The surface that this nanobody covered on a Pseudomonadota spermidine synthase combined a largely hydrophobic stretch of strands and loops, an exposed strand edge, an acidic site flanked by tryptophans, and a helix presenting lysine and tryptophan.

Target sequence: MTDHAQTTAPLDLPVYQHSLFAPHYQPFEGERWSLRLADMVLCPGYWTPPQLVMGMALLLRTDASGKTHTWMSMSPMETESQALGCLYASGHVVVMGLGMGWAAANAALNPAVSQVTVVEFDPEVIQVVEQSGVFAQLPDAVRQRVRIVNADAYTFVPDTPADTLLADIWLPLFGAGRAEEVRRMQANTGAHKVYFWGQEMVIADRLRRAGQAVTPDTVAAVVAELKLPLIGPAECADYAEKIRLAADKWLKAE

Starting nanobody: EVQLVESGGGLVQPGGSLRLSCAASGFAIERYDMAWYRQAPGKGRELVAGIFFDGDIAYADSVKGRFTISRDNAKNTLYLQMNSLRPEDTAVYYCAASNVRRRSLDPILHWGQGTLVTVSS

Modelled complex:
């Protein structure tokens, strides 16, 4: 009686539901870059349990040896690890790294944001995202807030100082010297709010090395040491818990 | 070149056990997130269990406590131990591998051909 798939199939599969704007992507194969769609991919979140992702878009890079690597994906890990920056952005937002356009589009949708300047080094990535129609899926007034500049994130200085810097130019989630790179970008852009990809790993790593628990007070102390006006501690009441959850999964030292 | 080959399916009585194997070639399974899926007649494919690159494990609610996913990296083989089998576990079982994290090589989803499990008295 209950073996009839079309009438009684359970709907409690752990299917990922996007909480922010989820662009539709069209697949393609380019010289150095391609976009592919994958169905039924079980993915852990940045700070949430694993979920099944349907129709997941992957942006891939082919290197000089002909090997293909993931550049970015529309996985819950990727979107959750950018979301706070988009949610609490305001004013003129400078986004270092275009990726798949997700962070820029979601920042532009934030009513507190007046302008989004995206800095991308690779013109083929710019082509990919423009041809994918990511920004065309936005309301016209929101789309008009977004500008893409082909430039080097390490040296870019905007004509109008930034209010918010969102930085994601790295392949590894965690790496030595990341806070110093972000300080250079913050100085160049003038931003008074910053979110960078992997900032939770930087905070958690410093606390682990100091033998300290992840608490609101210890997080605030590390952020002060980093000398960056990071989004998270003041804006997100459970930010320390989010750091703990993410680091438990993604910051596996041993 | 990349292959996933499932084996160990068959006919079993309710309450019985089976162990499925998925032999991988062309890549090292420890660099991938590995999963078992199943597809019953007239139904869509559904997740059964996954084991991630870091050893974390996830199960569908319908199989928790009855099924155990594991891997042997030296043999490059994924396993699904299925205990307390029920008629509703009847399906073709598929092994899948993916790695969608930044810097992952060959990040495409790979599927095996499947192995049939029939649970009936």
């Amino acid at each position: 009686m209950t073996d009839h798939a079309q009438t009684t199939a359970p709907l409690d599969l752990p299917v990922y539901q996007h909480s922010l704007f989820a662009p539709h992507y069209q697949p393609f194969e380019g010289e150095r870059w391609s976009l592919r769609l994958a169905d039924m991919v079980l993915c852990p979140g940045y700070w949430t349990p694993p979920q099944l992702v349907m129709g997941m878009a992957l942006l891939l890079r082919t290197d000089a040896s002909g090997k293909t690597h993931t550049w970015m994906s529309m996985s819950p890990m990727e979107t959750e690890s950018q979301a706070l920056g988009c949610l609490y952005a305001s004013g003129h937002v400078v986004v270092m790294g275009l990726g798949m356009g997700w962070a820029a589009a979601n920042a532009a949708l934030n009513p507190a944001v007046s302008q989004v300047t995206v800095v991308e080094f690779d013109p083929e990535v710019i082509q990919v995202v423009e041809q994918s129609g990511v920004f065309a899926q936005l309301p016209d007034a929101v789309r008009q807030r977004v500008r893409i500049v082909n430039a080097d994130a390490y040296t870019f200085v905007p004509d109008t100082p930034a209010d918010t810097l969102l930085a994601d130019i790295w392949l590894p989630l965690f790496g030595a010297g990341r806070a110093e790179e972000v300080r250079r970008m913050q100085a160049n852009t003038g931003a008074h709010k910053v979110y960078f990809w992997g900032q939770e790993m930087v905070i958690a790593d410093r606390l682990r090395r100091a033998g300290q628990a992840v608490t609101p007070d210890t997080v605030a102390a590390v952020v002060a040491e980093l000398k960056l006006p990071l989004i998270g501690p003041a804006e997100c009441a459970d930010y320390a818990e989010k750091i703990r959850l993410a680091a438990d999964k993604w910051l596996k030292a041993e | 070149e990349v292959q996933l080959v499932e084996s160990g399916g068959g006919l079993v009585q309710p309450g019985g056990s089976l162990r499925l194997s998925c032999a991988a070639s062309g890549f090292a399974i420890e660099r991938y997130d590995m999963a078992w899926y199943r597809q019953a007649p007239g139904k869509g494919r559904e997740l059964v269990a996954g084991i991630f690159f870091d050893g974390d494990i996830a199960y569908a609610d319908s199989v928790k406590g009855r099924f155990t996913i594991s891997r042997d990296n030296a043999k490059n083989t994924l396993y699904l131990q299925m205990n307390s089998l029920r008629p509703e576990d009847t399906a073709v079982y598929y092994c899948a591998a993916s790695n969608v994290r930044r810097r992952s090589l060959d990040p495409i989803l790979h599927w095996g051909q499947g192995t049939l499990v029939t649970v009936s008295s």

Every structure and binding effect described here was predicted by computation, and none was measured. Numbering runs sequentially along each chain, without an antibody scheme. All mutations were in the binder, and each step was compared with the reference, the best design so far.

Step 1 made F52→H + D56→N + R101→S + R102→K in the starting design. F52 had rested on target L42, P44 and P50, D56 had paired with target K249, and R101 had lain against target W250. R102 had formed salt bridges with target E78 and D168. The variant ranked far worse. It could not be placed reliably on the target, so the cause could not be traced to any one mutation.

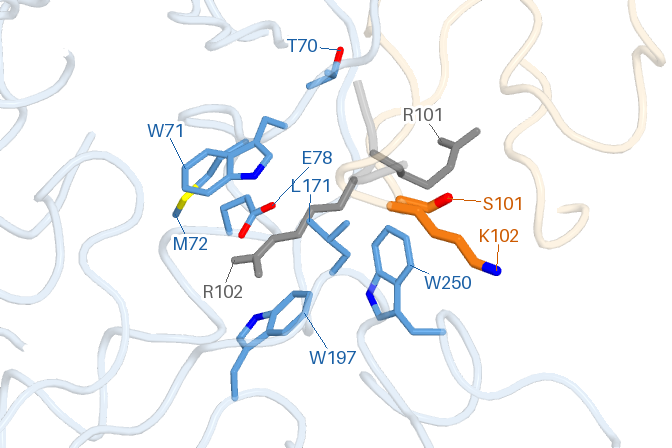
R102→K and R101→S are shown near target E78, L171, W197 and W250, with old side chains gray, new ones orange and target residues blue. Dashes in these pictures mark polar contacts in a single prediction; the text follows the consensus of the predictions, so the two can differ.

Step 2, S98→Y, enlarged a CDR3 residue that had only grazed target V41. It was predicted to be harmless. The tyrosine lay against V41 and hydrogen-bonded to the backbone of target L42, but these contacts brought no evident advantage and it was not kept.

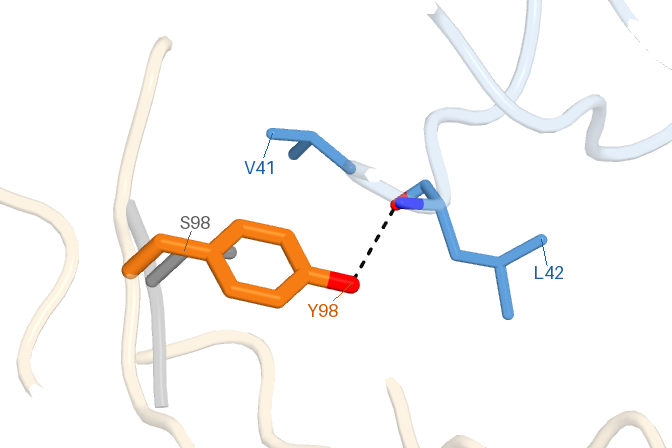
S98→Y is shown beside target V41 and L42.

Step 3 combined A58→V + R103→G. A58, in CDR2, had scarcely reached target P50, while R103 had leaned on target L171 and P172 and shared a backbone hydrogen bond with T70. The pair ranked better and became the reference. V58 met target L42 and P50, and G103 retained the backbone bond. Valine may have filled the hydrophobic patch better, or glycine may have eased the loop's fit; the two were not tested separately.

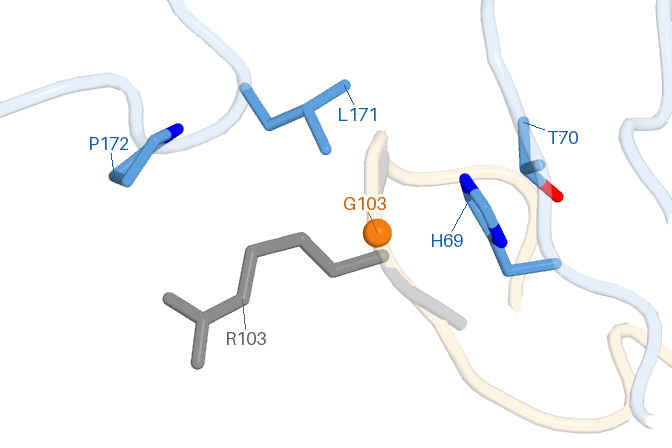
R103→G is shown with target H69, T70, L171 and P172.

Step 4 tried D56→E + S98→V + S104→H + D106→N. D56 had paired with target K249, S98 had brushed target V41 and L42, and S104 and D106 had bonded through their backbones to target T70 and T68, respectively. Predicted affinity was about the same, and the reference stood. E56 kept the salt bridge, H104 kept the backbone bond, V98 met V41, and N106 lost its bond to T68. Small gains and losses may have cancelled.

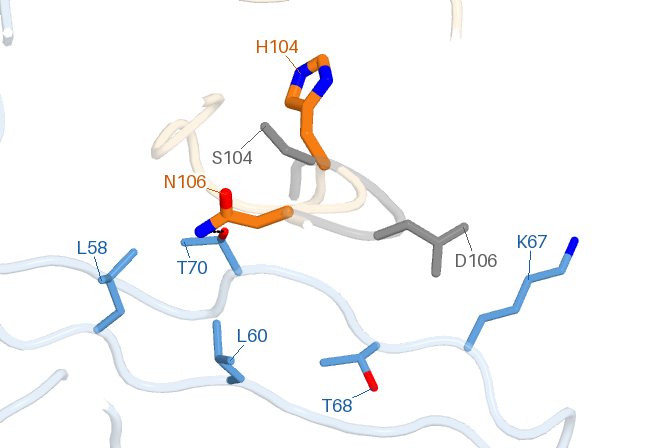
S104→H and D106→N are shown along target K67, T68 and T70.

Step 5 was D54→T + S104→D. D54 had formed a salt bridge with target K249, and S104 a backbone bond with target T70. The combination was expected to hurt and was dropped. D104 preserved its bond, whereas T54 touched K249 without pairing charges. Giving up a salt bridge for little extra contact was a plausible cost, though the new charge at 104 could also have mattered.

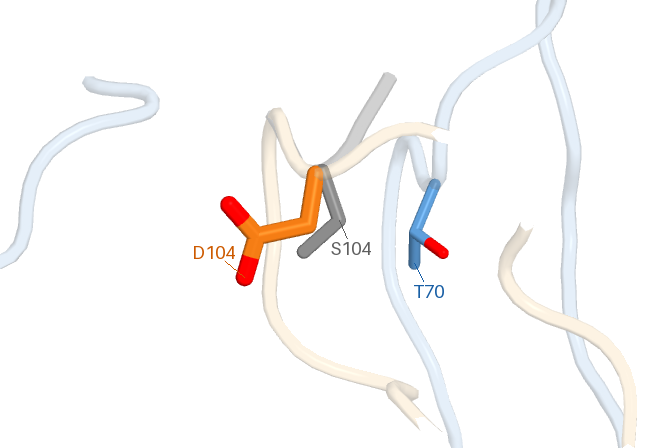
S104→D is shown next to target T70.

Step 6 introduced D33→W + G103→S. D33, in CDR1, had sat at the fringe of target L42 and P44, and G103 had bonded to the target's T70 backbone. This variant ranked worse, even though W33 reached target C43, P44 and W250 and S103 held the bond. Binder V100 lost a backbone hydrogen bond to target S73, suggesting that the added bulk disturbed CDR3.

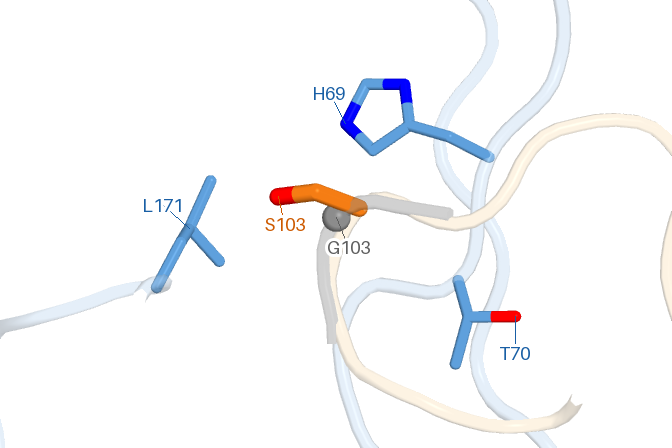
G103→S is shown near target H69, T70 and L171.

Step 7 made G50→E + F52→Y + D54→N + L109→M. G50 had lightly touched target L42, F52 had covered target L42, P44 and P50, D54 had paired with target K249, and L109 had skimmed target A38, V41 and L58. Predicted affinity was much lower. M109 gained contact with V41, but Y52 lost L42 and N54 lost the salt bridge. E50 also put a charge beside hydrophobic L42, which may have added to the cost.

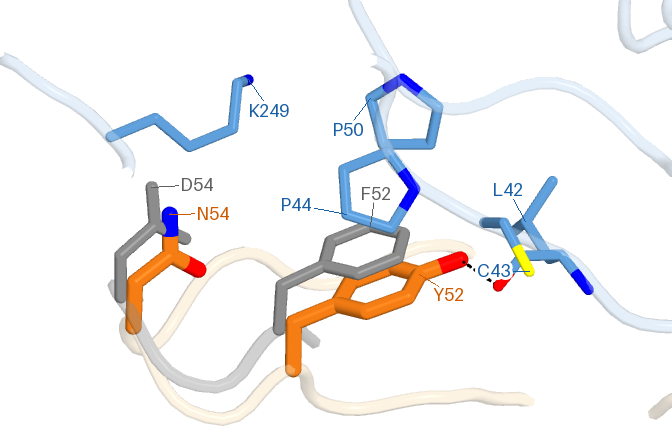
F52→Y and D54→N are shown with target L42, P44, P50 and K249.

Step 8 paired V100→A + R102→E. V100 had nestled against target M56 and L58. Besides its salt bridges, R102 had contacted target L171 and W197 and hydrogen-bonded to the W170 backbone. The pair was predicted to be very harmful. A100 lost both hydrophobic contacts, and E102 exchanged the arginine's network for a like charge near target E78. Repulsion probably contributed, although its share was not isolated.

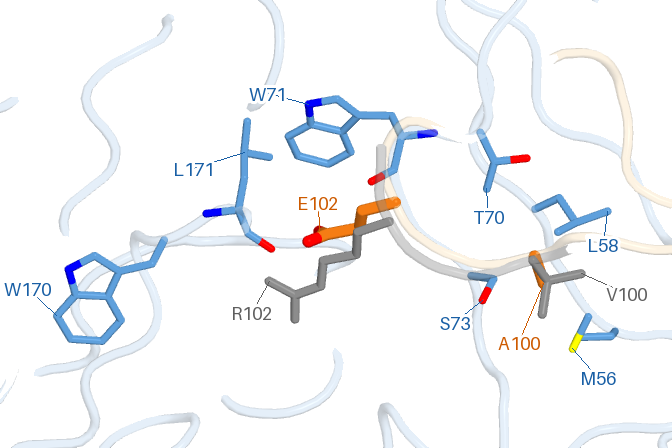
R102→E and V100→A are shown among target M56, L58, W170 and L171.

Step 9, D33→F + S98→L, replaced two residues with marginal contacts, D33 near target L42 and P44 and S98 near target V41 and L42. It ranked far worse. F33 settled on L42 and L98 on V41, while binder V100 again lost its bond to target S73. Crowding was possible, but the contacts did not explain so large a drop.

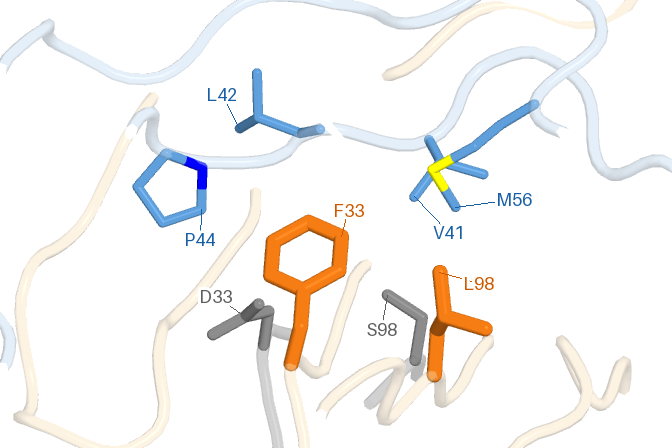
S98→L and D33→F are shown by target V41, L42, P44 and M56.

Step 10 tested L105→T, where the leucine had made only glancing contact with target T68 and H69. The mutation was predicted to be harmless and was not adopted. Threonine touched the same residues just as lightly, suggesting that this side chain contributed little.

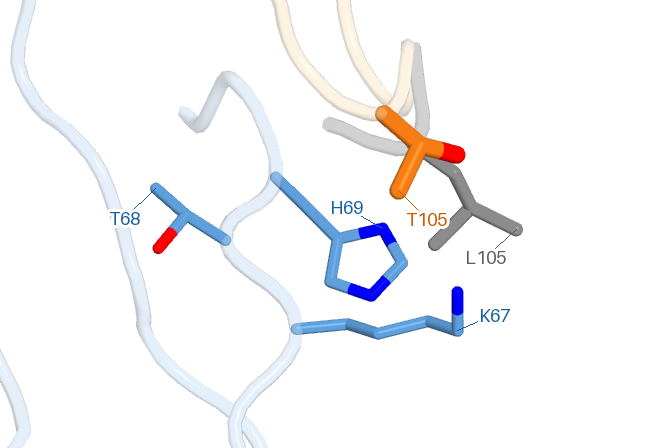
L105→T is shown alongside target K67, T68 and H69.

Step 11 made R102→W alone, replacing the arginine that had bridged to target E78 and D168. Predicted affinity was lower. Tryptophan contacted target M77, L173, W197 and W250 and hydrogen-bonded to E78, but the salt bridges and the bond to target W170 were gone. Broad aromatic contact apparently could not replace a positive charge at this acidic site.

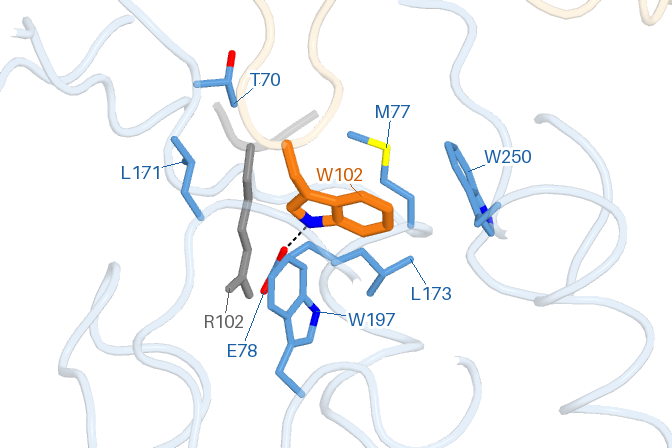
R102→W is shown amid target M77, E78, L173, W197 and W250.

Step 12 combined F52→N + F53→M + R102→Y + P107→S. F52 had lain on the target's L42 patch, F53 on target K249 and W250, R102 in the acidic site, and P107 along target T68 to T70. The set was expected to hurt greatly. No dependable binding arrangement emerged. Losing the arginine was a likely contributor, but any of the others could have added to it.

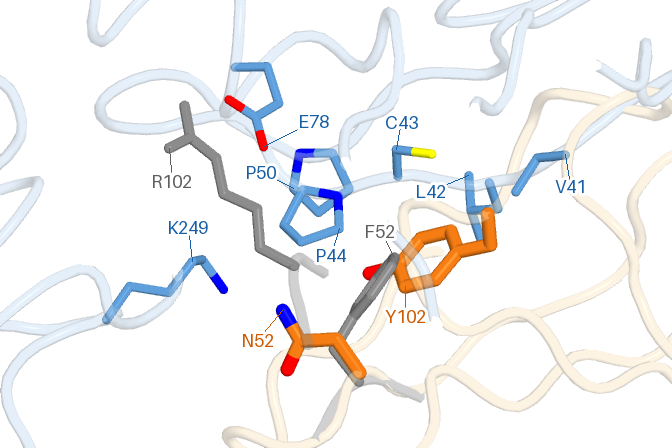
R102→Y and F52→N, laid onto the earlier design's pose, are shown with target L42, P44, P50 and E78.

Step 13, F53→W, changed the CDR2 ring that had rested against target K249 and W250. It was predicted to be helpful and was carried into the reference. W53 kept both partners, and neighbouring binder D54 gained a salt bridge to target K252. The larger ring probably fitted more fully against the lysine's hydrocarbon stem and the target tryptophan.

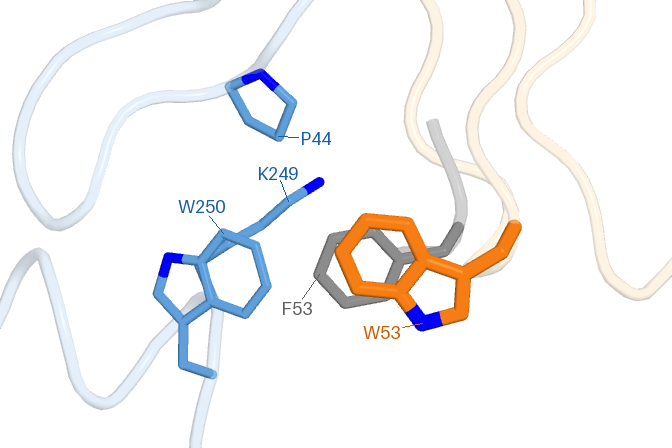
F53→W is shown against target P44, K249 and W250.

Step 14 made R31→D + F52→A + D54→Y + L105→T. R31 had lacked a steady partner, F52 had covered target L42, P44 and P50, D54 had paired with target K249 and K252, and L105 had by now touched target K67 and H69. The variant ranked better, and all four mutations entered the reference. Y54 lay on P44 and K249, A52 just reached P50, T105 stayed on H69, and D31 still had no steady contact. Binder D33 and D56 gained contact with P44 and P50, respectively, while the salt bridges from positions 54 and 56 disappeared. Tyrosine may have taken over part of the phenylalanine's role, but only the combination could be credited.

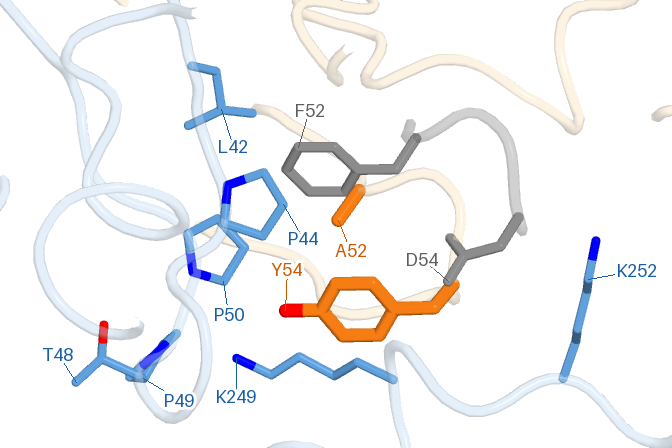
D54→Y and F52→A are shown with target L42, P44, P50, K249 and K252.

Step 15 tried V58→Y + N99→L. V58 had sat on target L42 and P50, and N99 had only brushed target T70. The pair was predicted to be harmful. Y58 contacted target P49 and P50 but left L42, L99 found no steady partner, and binder D61 lost a backbone bond to target D12. The ring may have been too large, or the unpartnered leucine unfavorable.

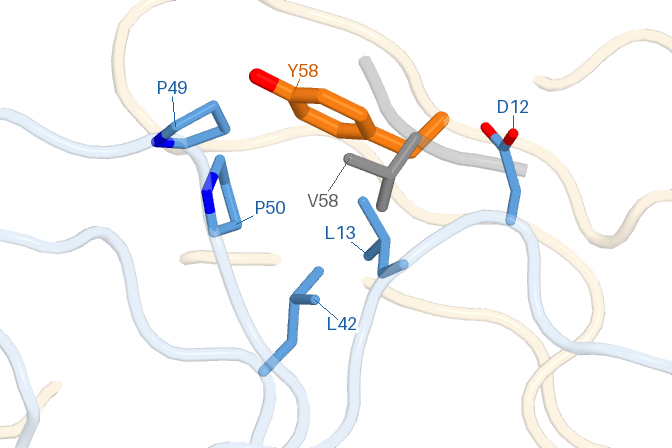
V58→Y is shown near target D12, L42, P49 and P50.

Step 16 was S104→I + L109→K. S104 had hydrogen-bonded to target T70 through both backbone and side chain, and L109 had touched target V41. The variant ranked about the same and was not kept. I104 retained only the backbone bond and K109 had no steady contact, suggesting that neither original side chain was essential.

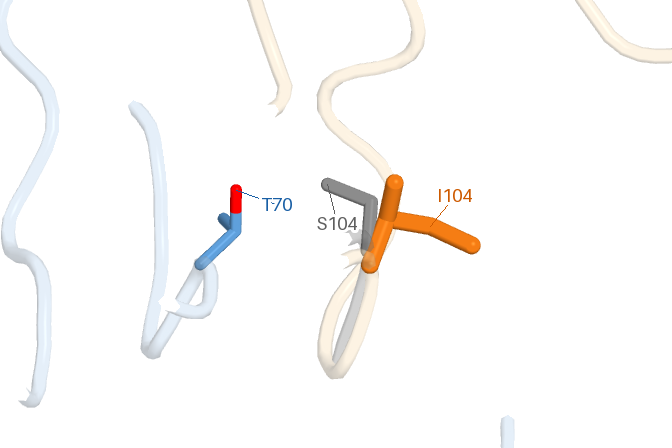
S104→I is shown beside target T70.

The best design was that of step 14, which ranked far better than the start and had a confidently predicted interface. It carried R31→D + F52→A + F53→W + D54→Y + A58→V + R103→G + L105→T.

Final nanobody: EVQLVESGGGLVQPGGSLRLSCAASGFAIEDYDMAWYRQAPGKGRELVAGIAWYGDIVYADSVKGRFTISRDNAKNTLYLQMNSLRPEDTAVYYCAASNVRRGSTDPILHWGQGTLVTVSS

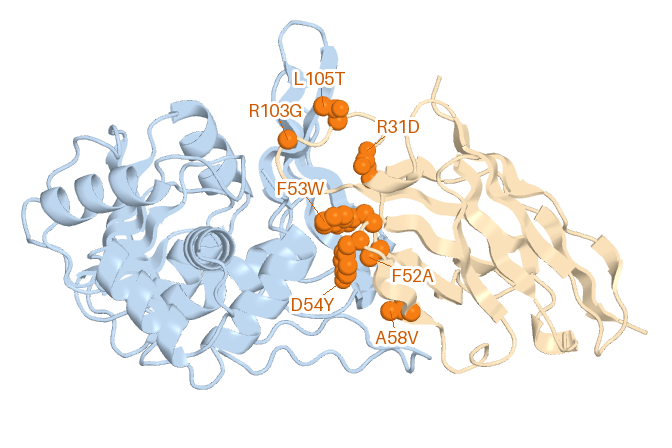
The whole final complex is shown with the target pale blue, the binder pale orange and side chains that differ from the start as orange spheres.

The predictions favored arginine at binder position 102, paired with target E78 and D168; every variant that replaced it ranked worse. Around it, they favored a CDR3 that kept V100 on target M56 and L58 and laid the backbone of 103 and 104 against target T70, with side chains at 104 and 105 fairly free to vary. In CDR2 they favored tryptophan at 53 against target K249 and W250, the only gain isolated to one mutation. Valine at 58 on target L42 and P50 was favored together with glycine at 103, and tyrosine at 54 in a combination that included alanine at 52. On the weaker evidence of combined mutations, they argued against aromatics at binder position 33, glutamate at 50, tyrosine at 58 and small neutral residues at 54.